Mutating a nanobody against a lipocalin-like domain-containing protein

The target is a lipocalin-like domain-containing protein from Pseudomonadota: MNTRALIALAAGLALAGGACAQAGCPAAADVAQQQLLGLWRAEFADGGAGATLLLEPHPEYPQSVRGAINRGGERALVAGDADSGEFTLEESVNGRNISAVWLGDVVEGSCGREIRGTWKAEGNPRTRAFVLRRQ

The starting nanobody, numbered sequentially along the chain: QVQLQESGGGLVQPGGSLRLSCAASGSIFKFSSMGWYRQPPGKQREWVATIFRHKWASYADSVKGRFAISRDNAKNTVYLQMNDLKPEDTAVYYCNAVDNRKQSWGQGTQVTVSS

Predicted starting complex, target first:
């Protein structure tokens, strides 16, 4: 418990369902590393094979996550973060170069459990819309 | 406000090398990505390379295998090593940084590849 919890004594913020009042249901803008950890499922609007992400704390960057993705049997490393409601996740098959990028927004009212955006493979200008859901 | 300043441009013969630097006036740790764009004479600005906070990188096809981007968070600097330079690499090179989808830009440094 840090001193910021004492400052959040302003009862008005509890009416907004703010992150201070419900640590397990943050507003989209307050989603950070802690809310990203664990297992996620992605579905693509084009009907292609979905993906499973497993995210853990990044060992070097305390606000970031890293992990692995499996998309239809294709595996890659991932790293990324959420800040101010914006989600970015990068894929790399070799741990040095980007193989794909996810850009999304945390859905307001989802308690940090739903992210929507676009996925783009390196070298391919076409994007694929996704919905990413915490499991 | 963080300012970005490019350096290291100049005139070089085809096949030569240059290393561009982009120094930031403050910490670059908070940027999710930094990168380089270039504007050839009479053409639109085009993307060259991007490096992310965790040091993974992406390159435009036209520079893959010849250019290498790197970042040094302790020095608040991003580098672009350009090898095997060609006349078509002639451009003003701009440093770019991204924070919450807001972009910051340097003023550019001229690279000219000519015999």

All structures and binding outcomes here come from computational prediction, and none has been measured.

Round 1 mutates the nanobody's Arg53 to Ser and Asn100 to Lys. Arg53, in CDR2, forms a salt bridge with target Asp81, while Asn100, in CDR3, rests against target Glu86. Predicted affinity falls sharply relative to the baseline, meaning the best design so far. The variant has no reliable pose, so its contacts can't be read. Serine gives up the charge pairing with Asp81, a plausible cause, though either mutation could be responsible.

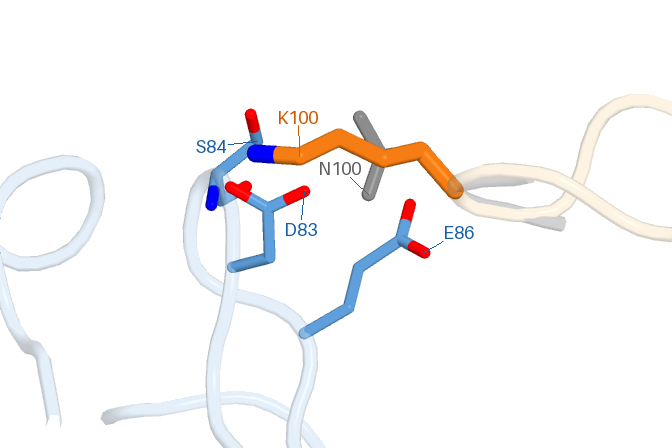
Asn100 to Lys, overlaid on the baseline pose, with the old side chain gray, the new one orange, and target Asp83, Ser84 and Glu86 blue. The close-ups each come from a single predicted structure, whose polar contacts are dashed; the text goes by what most predictions agree on, which may be fewer bonds.

Round 2 tries Arg53 to Phe and Arg101 to Glu. Arg53 pairs with target Asp81, and Arg101, in CDR3, with target Glu86 and Asp105. Modelled binding deteriorates badly, and no dependable complex emerges. Removing positive charges and placing a carboxylate beside acidic target residues probably makes a poor electrostatic match.

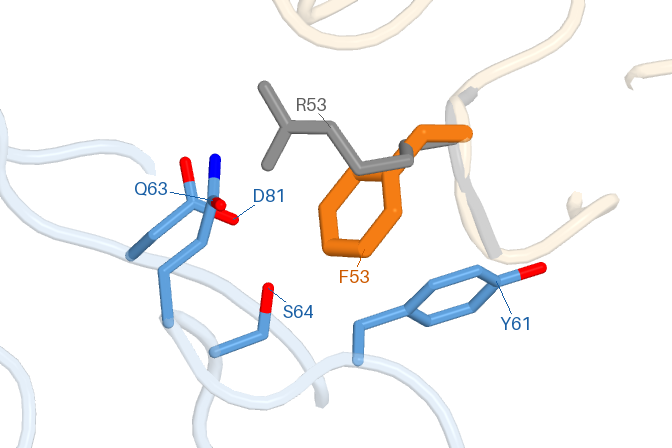
Arg53 to Phe, overlaid on the baseline pose near target Tyr61, Gln63, Ser64 and Asp81.

Round 3 combines Phe52 to His with Arg101 to Tyr. Phe52, in CDR2, lies against target Glu90, Ile98 and Val101, and the nanobody's Arg101 bridges to target Glu86 and Asp105. The pair greatly weakens predicted affinity. The pose is uncertain, but histidine may be too polar for the aliphatic side chains nearby, and tyrosine cannot form a salt bridge.

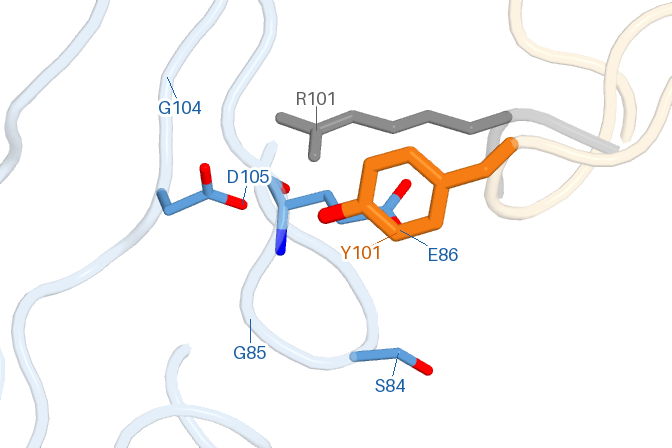
Arg101 to Tyr, overlaid on the baseline pose near target Ser84, Glu86 and Asp105.

Round 4 makes Ala57 to Asn and Arg101 to Leu. Ala57, in CDR2, hydrogen bonds backbone to backbone with target Arg96 and Ile98, while Arg101 meets target Glu86 and Asp105. The computed association is much weaker than the baseline's, with no trustworthy placement. Lost charge could contribute, as could asparagine's low preference for strand-like backbone pairing.

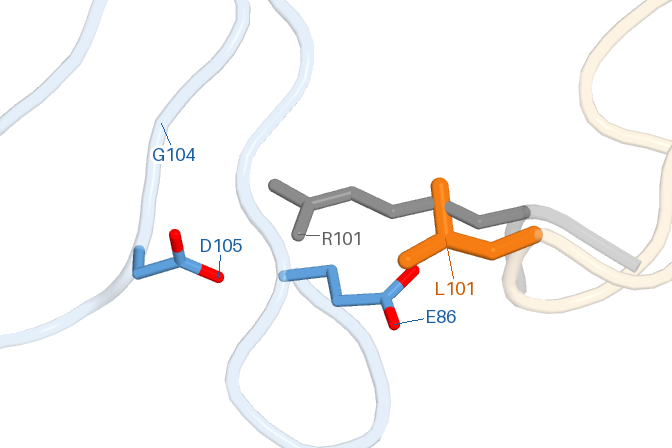
Arg101 to Leu, overlaid on the baseline pose near target Glu86, Gly104 and Asp105.

Round 5 changes Ala57 to Ser and Ser58 to Glu. Ala57 pairs with the target backbone, and its CDR2 neighbour Ser58 hydrogen bonds to target Glu122. When modelled, these mutations hurt binding. The contacts are unresolved, though repulsion between the new glutamate and Glu122 is a reasonable guess.

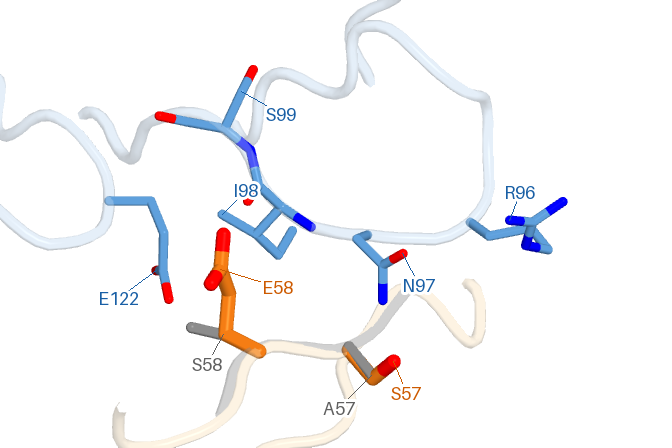
Ala57 to Ser and Ser58 to Glu, overlaid on the baseline pose near target Arg96, Asn97, Ile98 and Glu122.

Round 6 takes Arg53 to Ile and Asn100 to Tyr, replacing the partners of target Asp81 and Glu86, respectively. The change is predicted to hurt binding severely and yields no convincing pose. Every uncharged replacement at 53 has now accompanied a large loss, which suggests the charge matters, although each came with a second mutation.

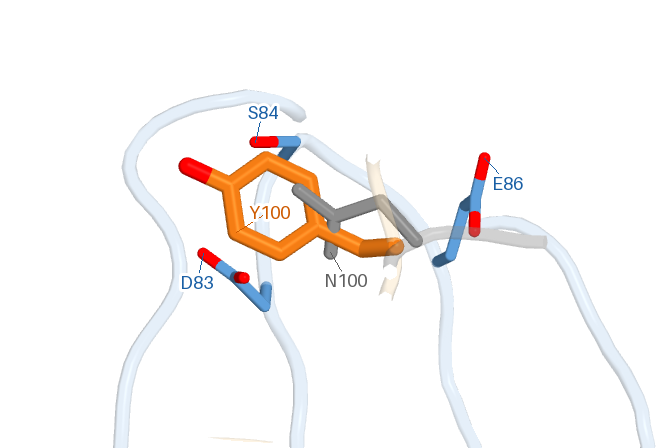
Asn100 to Tyr, overlaid on the baseline pose near target Asp83, Ser84 and Glu86.

Round 7 pairs Phe29 to Tyr with Ser58 to Arg. Phe29, in CDR1, sits against target Tyr61, and Ser58 bonds to target Glu122. Expected affinity falls, and the pose becomes unreliable. Arginine looks attractive beside a glutamate, but it may be too long for a spot that fits serine. The added hydroxyl at 29 could also be at fault.

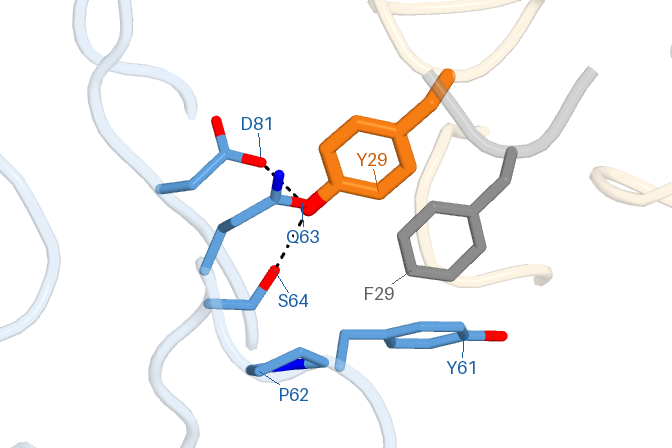
Phe29 to Tyr, with target Tyr61, Pro62, Gln63, Ser64 and Asp81.

Round 8 tries Trp56 to Asn and Arg101 to His. Trp56, in CDR2, spreads over target Leu77 through Ala79, Glu90 through Ser92, Gly95, Arg96 and Ile98, and hydrogen bonds to the Gly95 backbone. Arg101 pairs with target Glu86 and Asp105. Predicted binding deteriorates steeply, leaving no credible complex. Asparagine probably covers too little of that surface, and histidine is mostly uncharged at neutral pH.

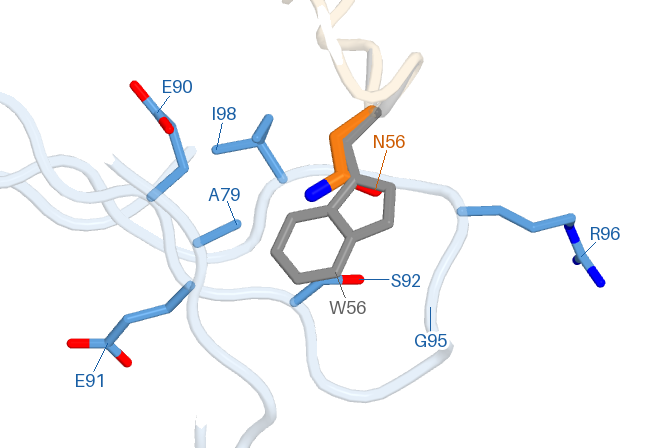
Trp56 to Asn, overlaid on the baseline pose near target Ala79, Glu90, Ser92, Gly95 and Ile98.

Round 9 makes Trp56 to Phe and Ser58 to Trp. Trp56 supplies that broad packing and the bond to target Gly95, and Ser58 the bond to target Glu122. Together they greatly weaken computed affinity, and the placement is doubtful. Phenylalanine stays aromatic but has no side-chain hydrogen bond donor, while tryptophan at 58 may simply be too bulky.

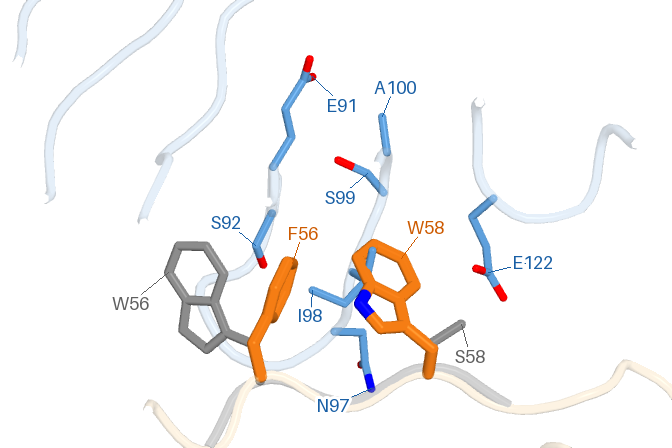
Trp56 to Phe and Ser58 to Trp, overlaid on the baseline pose near target Ser92, Asn97, Ile98 and Glu122.

Round 10 changes Phe52 to Leu and Arg101 to Gln. The ring touches target Glu90, Ile98 and Val101, and the arginine reaches target Glu86 and Asp105. Relative to the baseline, the modelled association weakens. With no firm pose to inspect, reduced packing and lost charge both remain possible causes.

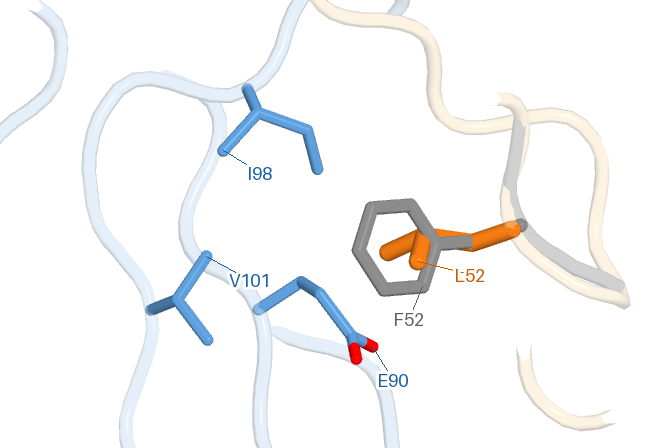
Phe52 to Leu, overlaid on the baseline pose near target Glu90, Ile98 and Val101.

Round 11 combines Arg53 to Lys with Ala57 to Val. Arg53 bridges to target Asp81, and Ala57 pairs with the backbone of target Arg96 and Ile98. In the prediction, these mutations help binding greatly, and both enter the baseline.

Lys53 keeps the salt bridge, and the backbones of Lys53 and neighbouring His54 now hydrogen bond to target Glu90. Val57 keeps the pairing and adds a bond from its backbone to target Asn97. The nanobody's Ser58 settles against target Glu122, while its Arg101 loses the bridge to target Asp105. Lysine may let CDR2 seat more closely, and beta-branched valine may steady its extended backbone, but their contributions can't be separated.

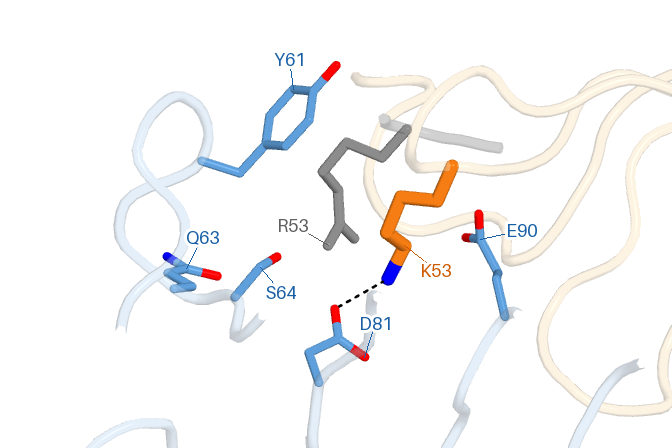
Arg53 to Lys, with target Tyr61, Ser64, Asp81 and Glu90.

Round 12 takes Ser32 to Tyr and Ser58 to Asn. Ser32, in CDR1, only grazes target Thr88 and Glu90, while Ser58 touches and bonds to target Glu122. The change hurts predicted binding severely. Tyr32 reaches target Val101 and Leu103, but Asn58 lies against target Ile98 and loses Glu122. That loss, or the strain of fitting a ring at 32, probably outweighs the new packing.

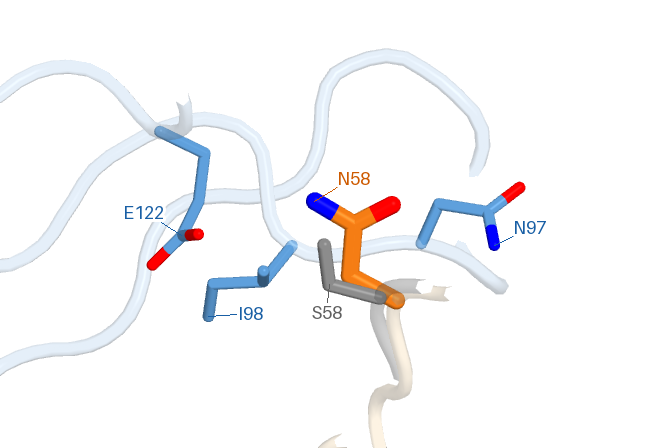
Ser58 to Asn, with target Asn97, Ile98 and Glu122.

Round 13 tries His54 to Tyr and Trp56 to Tyr. His54 sits among target Tyr61, Ser64, Ala79, Gly80 and Glu90, hydrogen bonding to Ser64 and Glu90. Trp56 still covers its broad patch and bonds to target Gly95. Predicted affinity rises, and both mutations join the baseline.

Tyr54 keeps the packing and the Ser64 bond, reaches target His58, and trades the side-chain bond to Glu90 for bonds to target Asp81 and the Gly80 backbone. Tyr56 covers less, retaining target Glu90, Ser92, Gly95, Arg96 and Ile98 without the hydrogen bond. The contacts suggest that tyrosine's longer reach at 54 is useful, but neither mutation is tested alone.

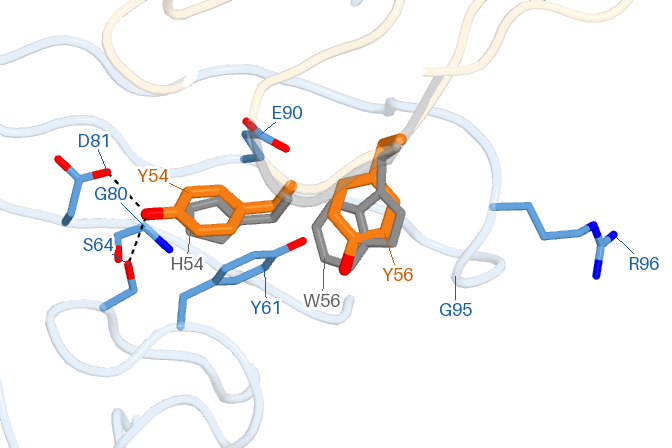
His54 to Tyr and Trp56 to Tyr, with target Tyr61, Ser64, Gly80, Asp81, Glu90, Gly95 and Arg96.

Round 14 makes Ser32 to Thr and Tyr54 to Asp. Ser32 just brushes target Glu90, whereas Tyr54 packs and hydrogen bonds around target Ser64, Gly80 and Asp81. Computed binding deteriorates sharply, with no reliable pose. Aspartate removes the ring and would bring negative charge near target Asp81 and Glu90, a likelier cause than the modest change at 32.

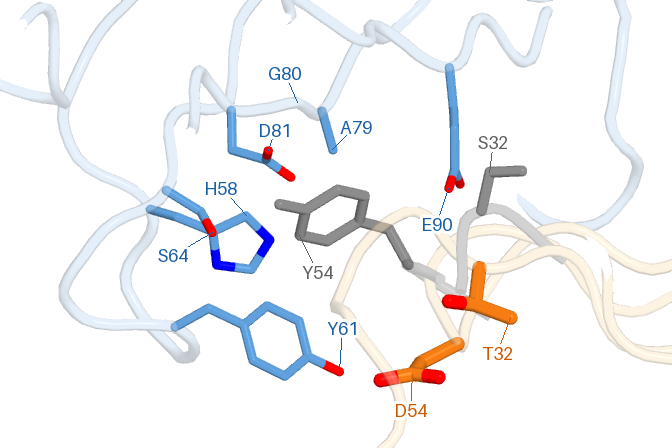
Ser32 to Thr and Tyr54 to Asp, overlaid on the baseline pose near target Tyr61, Ser64, Asp81 and Glu90.

Round 15 pairs Phe52 to Leu with Tyr54 to Lys. Phe52 rests on target Glu90, Ile98 and Val101, and Tyr54 fills the space by target Tyr61, Ser64 and Gly80. The pair greatly weakens expected affinity, and the contacts can't be assigned. Positive charge at 54 apparently doesn't replace a ring's shape and hydrogen bonds, even beside acidic residues, though Leu52 may contribute.

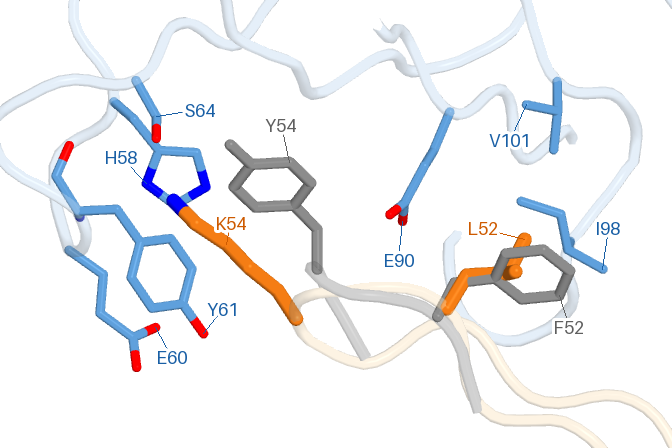
Phe52 to Leu and Tyr54 to Lys, overlaid on the baseline pose near target Tyr61, Ser64, Glu90, Ile98 and Val101.

Round 16 changes Phe52 to Leu and Arg101 to Lys. Phe52 touches target Glu90, Ile98 and Val101, while the nanobody's Arg101 now only skims target Leu103. The predicted association is essentially unaltered, so the baseline stays. Leu52 keeps Glu90 and Ile98, and Lys101 has no persistent contact. The nanobody's Thr50 and Ser58 gain contact with target Ile98, and Tyr56 with target Glu91, perhaps compensating for the missing ring. This tolerance points to Lys54 as the main problem in round 15.

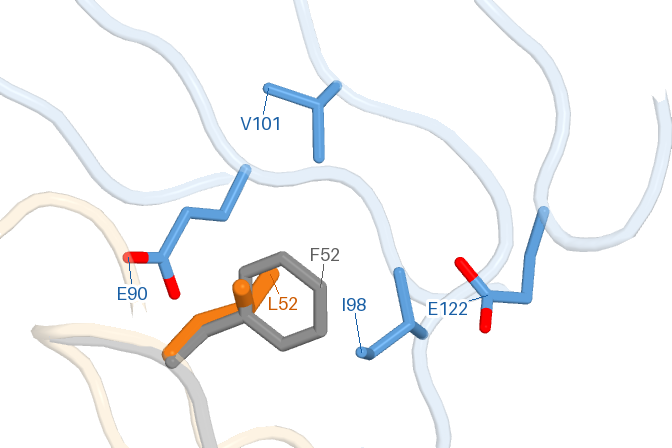
Phe52 to Leu, with target Glu90, Ile98, Val101 and Glu122.

Round 17 tries Asn100 to Gln and Arg101 to Lys. Asn100 hydrogen bonds to target Glu86 and leans on target Leu103, which Arg101 scarcely reaches. When modelled, the pair neither helps nor hurts binding appreciably, and it isn't kept. Gln100 preserves the bond and packs against Glu86 instead of Leu103, while Lys101 again has no steady partner. Either amide seems able to serve Glu86.

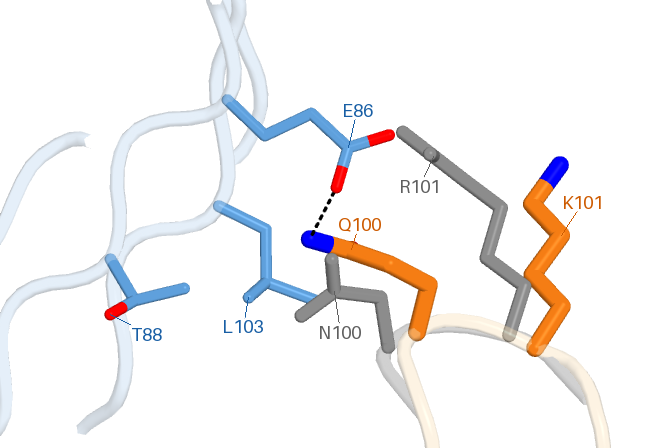
Asn100 to Gln and Arg101 to Lys, with target Glu86, Thr88 and Leu103.

Round 18 takes Ser32 to Gly and Ser58 to Ala. Ser32 grazes target Glu90, and Ser58 touches and bonds to target Glu122. The change is roughly neutral for predicted binding, and the baseline stands. Gly32 remains marginal, and Ala58 still touches Glu122 without the hydrogen bond. Small size at 58 may therefore matter more than the bond, making bulk at 32 or 58 the better explanation for round 12.

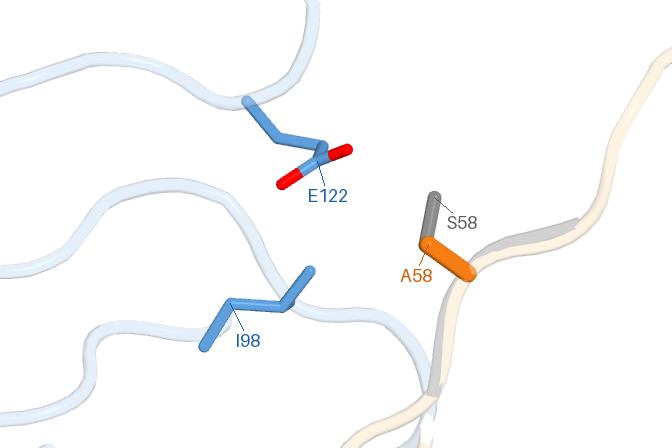
Ser58 to Ala, with target Ile98 and Glu122.

The best design overall comes from round 13 and carries Arg53 to Lys, His54 to Tyr, Trp56 to Tyr and Ala57 to Val. Its interface is modelled with confidence, and it is predicted to bind far better than the start.

Its sequence is: QVQLQESGGGLVQPGGSLRLSCAASGSIFKFSSMGWYRQPPGKQREWVATIFKYKYVSYADSVKGRFAISRDNAKNTVYLQMNDLKPEDTAVYYCNAVDNRKQSWGQGTQVTVSS

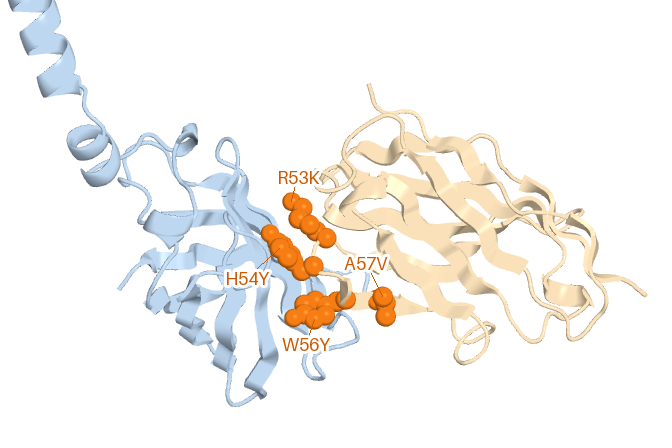
The whole final complex, with the target pale blue, the nanobody pale orange and the mutated side chains as orange spheres.

Against this target, the predictions favor an interface carried by CDR2. They prefer lysine at 53 to pair with target Asp81, tyrosine at 54 to pack and hydrogen bond around target Ser64, Gly80 and Asp81, an aromatic at 56 beside target Ser92 and Ile98, and valine at 57, where the backbone pairs with target Arg96 and Ile98. These gains came in pairs, so individual credit is uncertain. Position 52 appears to need a hydrophobic side chain, with leucine tolerated in the improved design, and 58 a small one beside target Glu122.

Around that core, the nanobody's Phe29 rests on target Tyr61, Lys55 bridges to target Glu60, and an amide at 100 bonds to target Glu86. Position 101 accepts lysine and makes little contact in the improved design. The predictions argue against removing the charge at 53, swapping the rings at 54 or 56 for charged or small polar side chains, adding bulk at 32 or 58, and pointing acidic residues at this already acidic surface.